A histidine on a strand, with two more histidines in nearby loops, is the most distinctive residue of this site on 50S ribosomal protein L5 from Striga asiatica. The site also offers hydrophobic side chains, an arginine and an acidic tail.

Target sequence: MARRIIRGLQPEYDPLLEPTLFTIEFLHGGLMLHIPVKDYRGGYLDYFDGVDGEMFGLIELKDFIEQLGYNSDHVNAWHVHGISLQDGSHIIDSDQLAYKVMNLIPENRIVRIVLEHVHHGDNYSNLEPEL

Starting design, a 69-residue minibinder: MPSYSYTSDEFEDEEDREEIEELFDEALEIYRKASAEYERSGKSEEGYLKLSYVQKRANKIIYEKAKSL

Structure prediction before any mutation:
């Protein structure tokens, strides 16, 4: 599995020989809205090809995030498996949730993940007053 | 793919929608400046907490504006 260097080309995976391979499409570096609805804007796309769903876990995810230039301890990753970020996403914060990705690989073999810099212990109700 | 609206179903007034979009653009610029400072800090824990706060504050400001329209 490797970060895509050749722009514009997506691998095609043989459904018989490569049934568990997929591509991760990372959206990163943008601003994620959580309220009133989840949305993401101003990000950049990067791709990782030949990812094996049977070998994919939190360690592998963190390694990809580090390859993108982030500190993986400062990034939350959201799997976007539904129609929208609001109506079909979950945070990937465990091997169990990373393993769930394999069960949601779409027909086009593109798994969508968005990255944000939000501290886990904070919530939006504590933002006012500031500090 | 990642361009889902914040509350577009509730904004029939084009000027209201434009106000939210302008506010989002401003928030994104502020977020990107905070991200650059985080990078310059060597991705420090302190820089991370500040960056996280900027994102959460942007969310709150946009939400309050959308709710007021």
């Amino acid at each position: 599995m490797a970060r895509r260097i050749i722009r514009g080309l997506q691998p095609e995976y043989d459904p018989l020989l490569e049934p568990t391979l997929f591509t991760i499409e990372f959206l990163h570096g943008g601003l994620m809205l959580h309220i009133p609805v989840k949305d993401y804007r101003g990000g950049y796309l990067d791709y990782f090809d030949g990812v094996d769903g049977e070998m994919f876990g939190l360690i592998e995810l963190k390694d990809f995030i580090e390859q993108l230039g982030y500190n993986s301890d400062h990034v939350n990753a959201w799997h976007v498996h539904g129609i929208s970020l609001q109506d079909g996403s979950h945070i990937i914060d465990s091997d169990q949730l990373a393993y769930k990705v394999m069960n949601l690989i779409p027909e086009n073999r593109i798994v969508r993940i968005v990255l944000e810099h939000v501290h886990h212990g904070d919530n939006y109700s504590n933002l006012e007053p500031e500090l | 793919m990642p361009s889902y609206s914040y509350t577009s179903d509730e904004f029939e007034d084009e000027e209201d929608r434009e106000e939210i979009e302008e506010l989002f653009d401003e928030a994104l610029e502020i977020y990107r400046k905070a991200s650059a400072e985080y990078e310059r800090s060597g991705k420090s824990e302190e820089g991370y907490l500040k960056l996280s706060y900027v994102q959460k504050r942007a969310n709150k400001i946009i939400y309050e504006k959308a709710k007021s329209l």

All structures and binding effects described here are computed predictions, and none has been measured.

The strand histidine is the target's H117, and its neighbors are H74 and H119. The binder has an N-terminal loop and two helices, which initially lie against these histidines and the target's L31, L33 and R41. Each step mutates the working design, meaning the best binder so far.

Step 1 makes R57->L in the second helix, and computed binding goes down sharply. The arginine lies against the target's E130, whereas leucine finds no lasting partner. The binder's K56 also loses its hydrogen bond to the backbone of target H119. A long, positive side chain probably suits the acidic tail better than a hydrophobic one. The starting design stays.

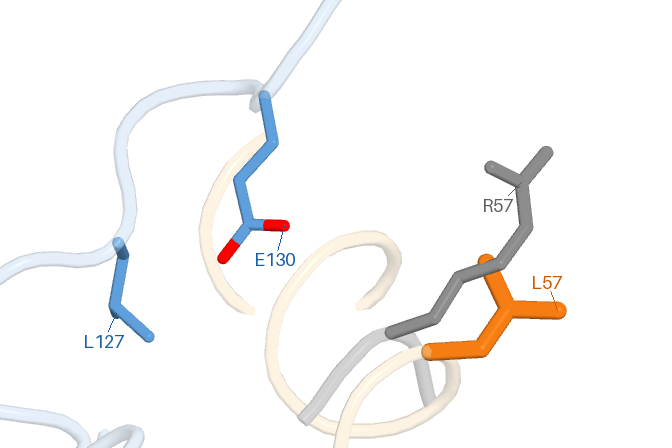
R57->L near target L127 and E130, with the old side chain in gray, the new one in orange and target residues in blue. Here and below, any dashes link polar atoms that lie close in one sampled model; the description keeps to bonds found in a majority of the models.

In step 2, Y48->L, also in the second helix, is predicted to improve binding. Leucine keeps the tyrosine's contacts with target H74, H117, V118 and H119 but gives up its backbone hydrogen bonds. The binder's E45 switches its hydrogen bond from target H74 to H119. This suggests that a compact nonpolar fit matters more here than the hydroxyl does. L48 enters the working design.

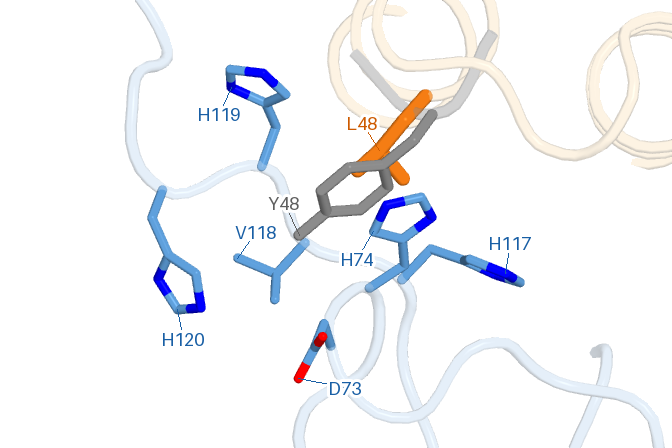
Y48->L among target H74, H117, V118 and H119.

Step 3 combines S5->Y + R32->L, and computed binding goes down. In the N-terminal loop, serine touches target R41 and hydrogen-bonds to the G42 backbone, while tyrosine lies against S84 instead. In the first helix, arginine bonds to target G42 and Y44, which leucine cannot do, and L32 only grazes G29. Either loss could be responsible, and neither mutation is kept.

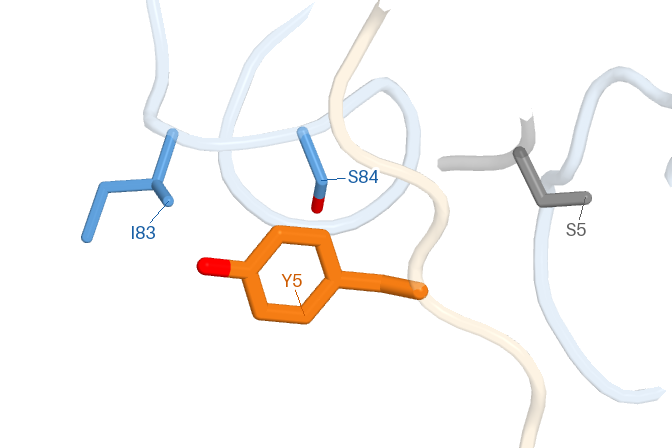
S5->Y near target I83 and S84, with the old binder laid onto the new pose.

N59->K, in step 4, is predicted to impair binding severely. This second-helix asparagine rests on target L33 and hydrogen-bonds to the backbone of H34 and I35. Lysine trades all that for a salt bridge with target E116. A short amide apparently matches the exposed backbone in a way that a flexible charge cannot, so N59 stays.

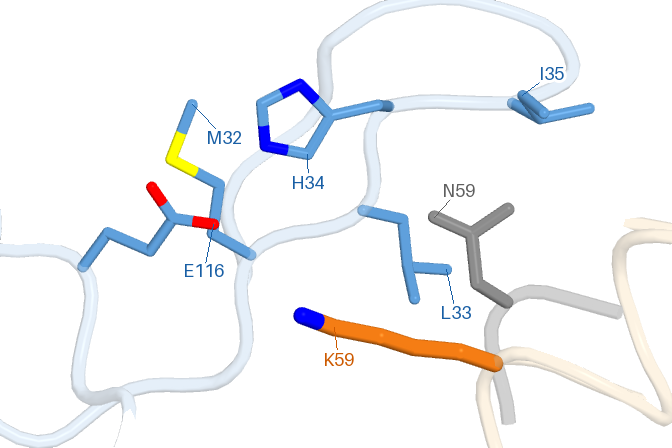
N59->K beside target M32, L33, H34, I35 and E116.

With E10->D + L48->D in step 5, computed binding falls steeply. The shorter acid at loop position 10 no longer reaches target V37. D48 hydrogen-bonds to target H74 and H117 but lets go of V118 and H119, and the binder settles into a different position. Charge may be a poor substitute for nonpolar cover at 48, though the mutations are not tested separately. Both are dropped.

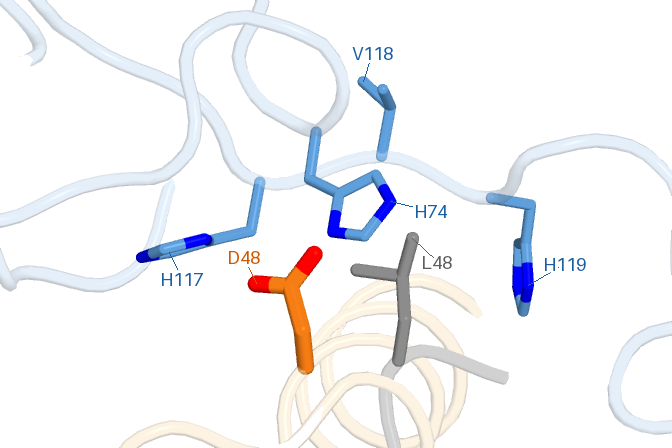
L48->D facing target H74, H117, V118 and H119.

Step 6 introduces Y6->V + Y38->T, which is predicted to impair binding greatly. Before the change, Y6 in the loop covers target L27, R112 and V114 and bonds to E25 and the Y40 backbone. Y38 in the first helix lies against target H74 and H117 and bonds to H74. The variant cannot be placed reliably, so its contacts are unknown, and it is discarded.

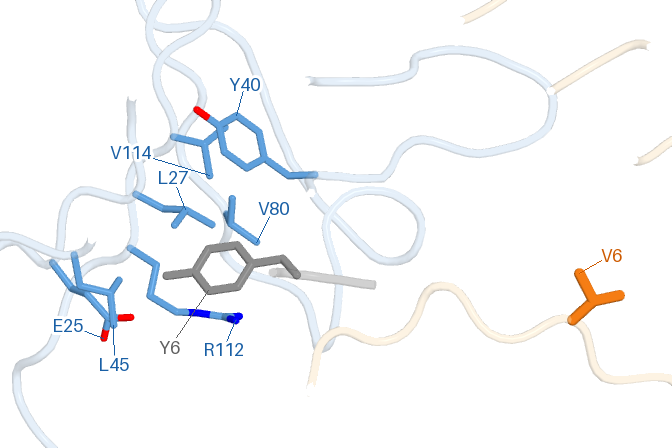
Y6->V near target E25, L27, R112 and V114, with the variant laid onto the earlier design's pose.

For step 7, Y38->F + E45->D, computed binding goes down. Without its hydroxyl, the ring at 38 cannot hydrogen-bond to target H74, and it moves from the histidines to Y70. Aspartate at 45, in the second helix, keeps glutamate's bond to target H119. The contacts thus point toward position 38 without isolating it. The working design is unchanged.

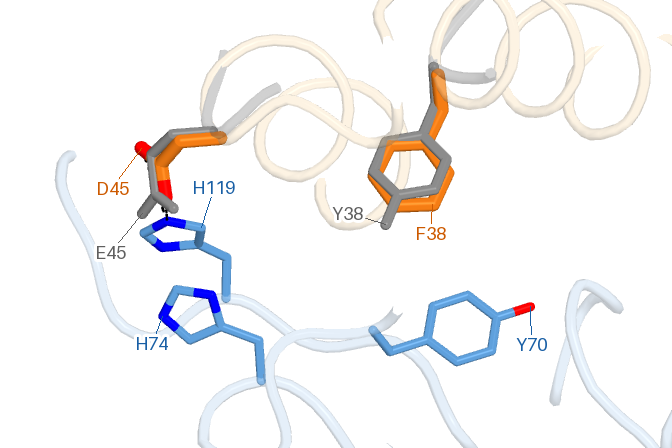
Y38->F + E45->D around target Y70, H74 and H119, with the old binder laid onto the new pose.

Step 8 tests K43->F + L49->F, and the pair is predicted to impair binding. K43, between the helices, hydrogen-bonds to the target's G69 backbone, which phenylalanine merely brushes. F49 in the second helix extends leucine's contact with target H119 to D122 and L127, but the binder's Y38 loses H74. The extra bulk may disturb the fit around the histidines. Neither is retained.

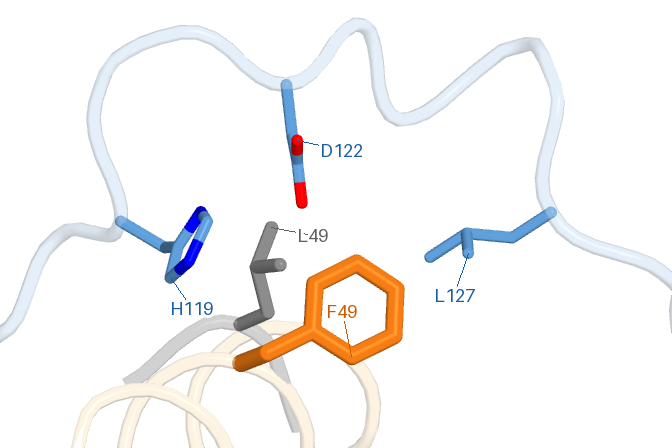
L49->F against target H119, D122 and L127.

In step 9, Y6->G + T7->I, computed binding goes up. Glycine gives up the tyrosine's contacts and makes a backbone hydrogen bond to target D39. Position 7 leaves target R41, with isoleucine lying against P36 and D39 and also bonding to D39 through its backbone. The binder's Y4 takes over the contacts with target V114 and Y40. Glycine's flexibility and isoleucine's nonpolar surface may together let the loop settle better. Both are carried forward.

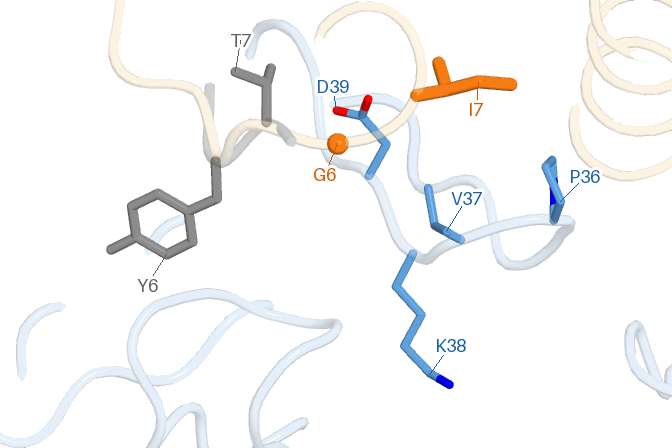
Y6->G + T7->I along target P36, V37, K38 and D39, with the old binder laid onto the new pose.

Step 10 brings E21->R + L28->Y to the first helix, and computed binding drops a long way. E21 forms a salt bridge with target R41, whereas arginine has the same charge as that partner and hardly meets it. Y28 keeps leucine's contacts with target R41 and G42, while the binder's loop loses its bonds to D39. Charge reversal is a plausible cause, though tyrosine's bulk may contribute. The pair is rejected.

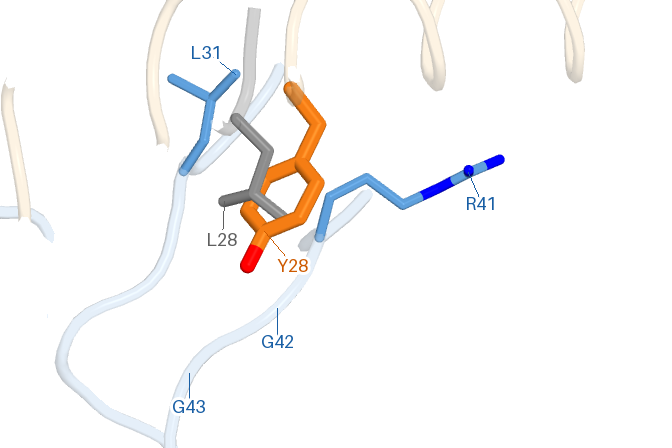
L28->Y beside target L31, R41, G42 and G43.

L28->H + K60->Q, step 11, is predicted to impair binding. Histidine still touches target R41 but loses G42, and the binder's I7 loses its backbone bond to D39. Position 60, in the second helix, has no consistent partner before or after. A polar ring may fit position 28 less well than leucine does. Neither mutation is kept.

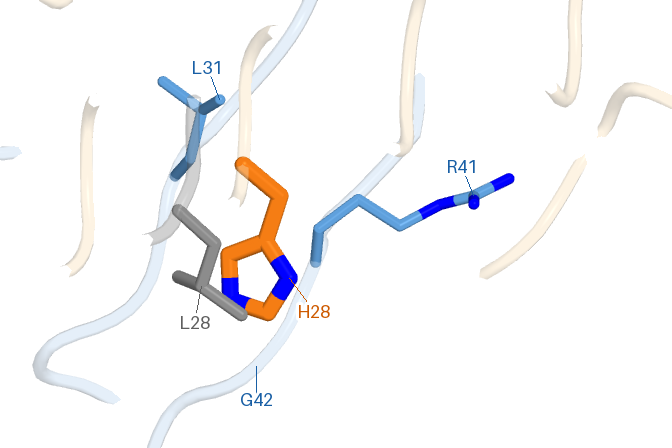
L28->H near target L31, R41 and G42.

Step 12 applies S3->M + L51->S, and computed binding goes down heavily. S3 in the loop has no regular partner, while L51 in the second helix rests against target H117. Serine could leave that histidine less covered, but no trustworthy placement emerges for the variant, so this remains a guess. The working design stands.

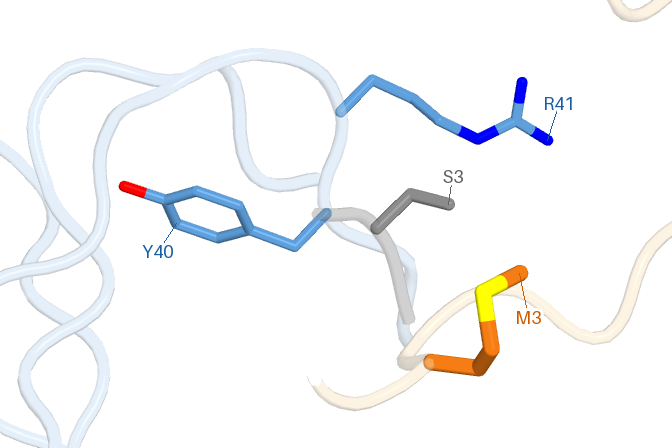
S3->M near target Y40 and R41, with the variant laid onto the earlier design's pose.

The mutations of step 13, S35->H + K43->G, are predicted to improve binding. Serine at 35, in the first helix, makes no sustained contact, but histidine reaches target H117, lying against it and forming a hydrogen bond. G43 gives up lysine's bond to the target's G69 backbone and only skims H74. The new histidine pairing is an appealing explanation, although a more flexible turn could also help. Both join the working design.

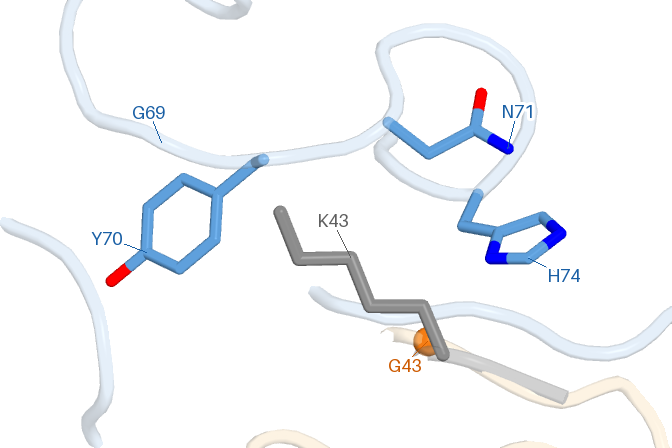
K43->G near target G69, Y70, N71 and H74.

At step 14, E10->M + L28->P, computed binding goes down. Methionine keeps target V37 and adds P36. Proline keeps target R41 but loses G42, and the binder's F24 comes away from L31 and D39. Proline lacks the backbone NH that a helix needs, so it may distort the first helix. Both mutations are set aside.

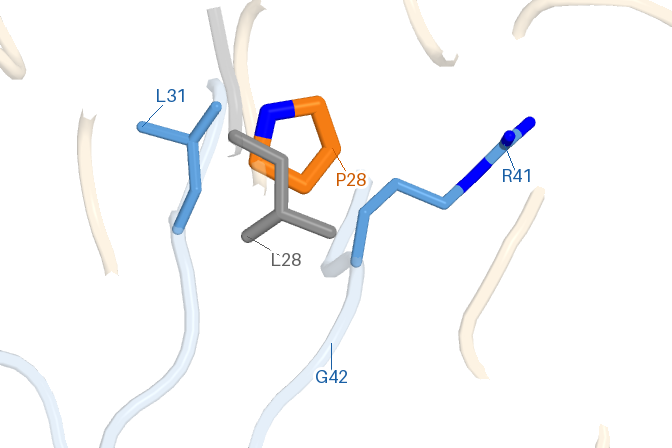
L28->P beside target L31, R41 and G42.

M1->S, in step 15, leaves computed binding about the same. The N-terminal methionine touches target G42 and serine does not, while the binder's loop regains backbone bonds to D39 and Y40. The methionine contact seems dispensable, but with no gain the working design keeps M1.

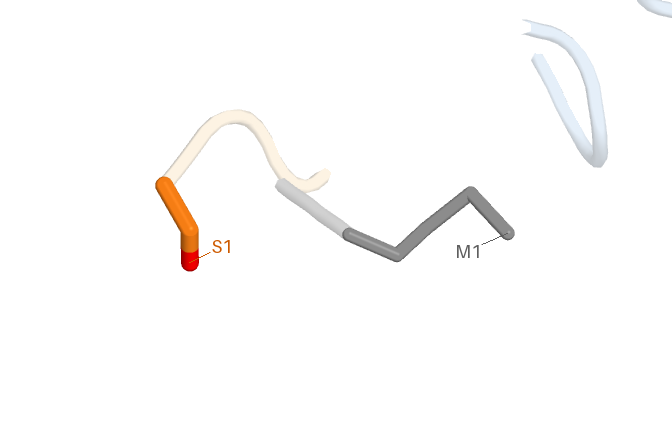
M1->S, with the old binder laid onto the new pose and no target residue close enough to draw.

Step 16 pairs M1->T + Y31->V and is predicted to impair binding strongly. Threonine preserves the contact with target G42. Y31 in the first helix covers target G30 and L31, whereas valine scarcely reaches G29 and G30, and the binder's Y38 and L48 both lose H117. Since position 1 tolerates serine, the missing ring is the likelier cause. The pair is discarded.

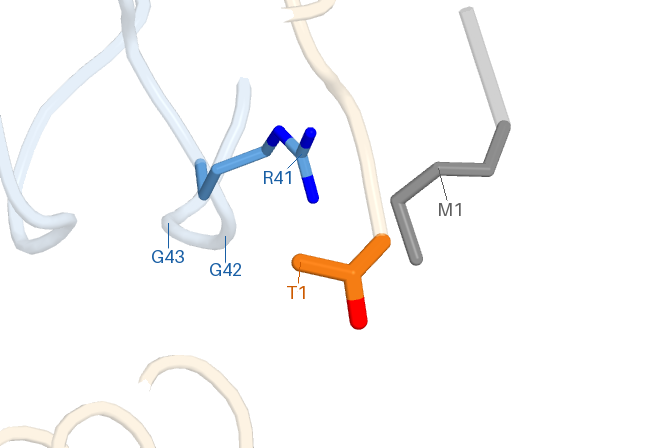
M1->T near target R41, G42 and G43, with the old binder laid onto the new pose.

With P2->L + Y4->F in step 17, computed binding is essentially unchanged. Leucine keeps proline's contact with target L45 but loses L27. F4 stays on target L27, V80 and V114, exchanging R112 for Y40 and L85. This largely hydrophobic patch appears to accept either ring. Neither mutation is adopted.

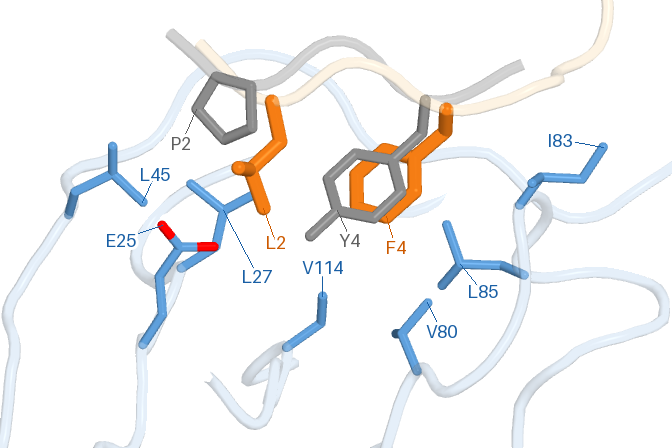
P2->L + Y4->F among target L27, L45, V80, L85 and V114.

Step 18, F24->S + K56->V, is predicted to make little difference to binding. In the first helix, serine gives up phenylalanine's contacts with target L31, L33 and D39 but hydrogen-bonds to R41. In the second, valine still touches target Y124 but loses lysine's hydrogen bond to it and the salt bridge with D122. New contacts from the binder's loop may compensate, but the contacts do not clearly explain this tolerance. The working design is retained.

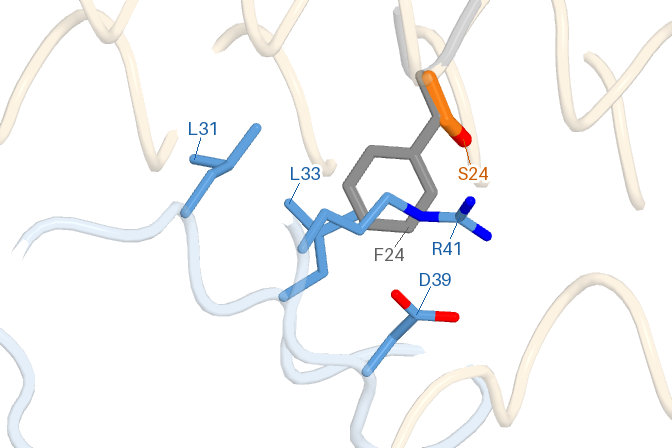
F24->S facing target L31, L33, D39 and R41.

In step 19, Y63->A, computed binding holds roughly level. Tyrosine, late in the second helix, touches target I35 and P36, and alanine keeps only I35. The ring therefore seems to contribute little. The mutation is not carried forward.

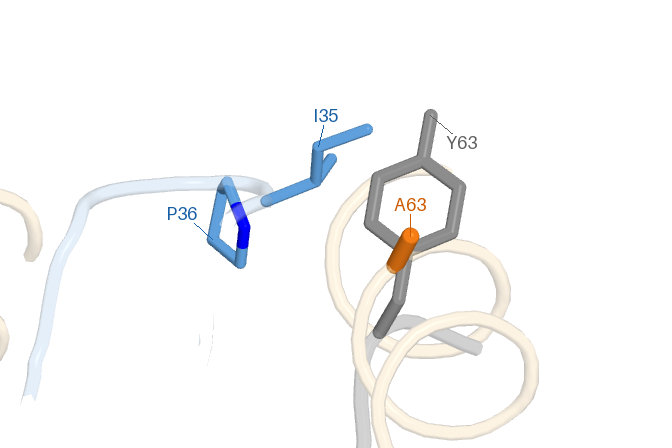
Y63->A beside target I35 and P36.

The best design overall comes from step 13 and carries Y6->G + T7->I + S35->H + K43->G + Y48->L. Its interface is modelled with confidence, and its predicted binding is far better than that of the start.

Final design: MPSYSGISDEFEDEEDREEIEELFDEALEIYRKAHAEYERSGGSEEGLLKLSYVQKRANKIIYEKAKSL

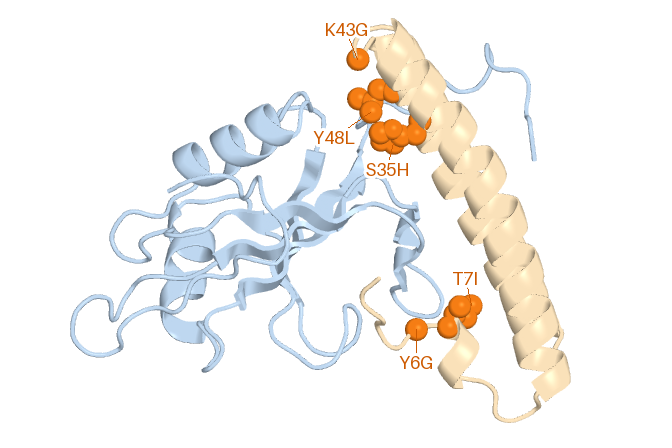
The final complex, with the target in pale blue, the binder in pale orange and the side chains that differ from the start as orange spheres.

The predictions favor a binder that surrounds the target's H74, H117 and H119 with leucines at 48 and 51, tyrosine at 38 and histidine at 35. They also favor a short amide at 59 against the target's H34 and I35 backbone, and arginine at 57 toward its acidic tail. The evidence is most direct for positions 48, 57 and 59, each changed alone.

Paired mutations suggest keeping an aromatic ring at 31 over target G30 and L31, an acid at 21 opposite R41, and leucine at 28. The binder's loop does well with G6 and I7 and a ring at 4 against target L27, V80 and V114. Positions 1 and 63 tolerate small side chains, as do 24 and 56 when changed together.

The changes to avoid, on these predictions, are leucine at 57, lysine at 59 and probably charge at 48, like charge facing target R41, proline in the first helix, and smaller side chains at 31, 38 or 51.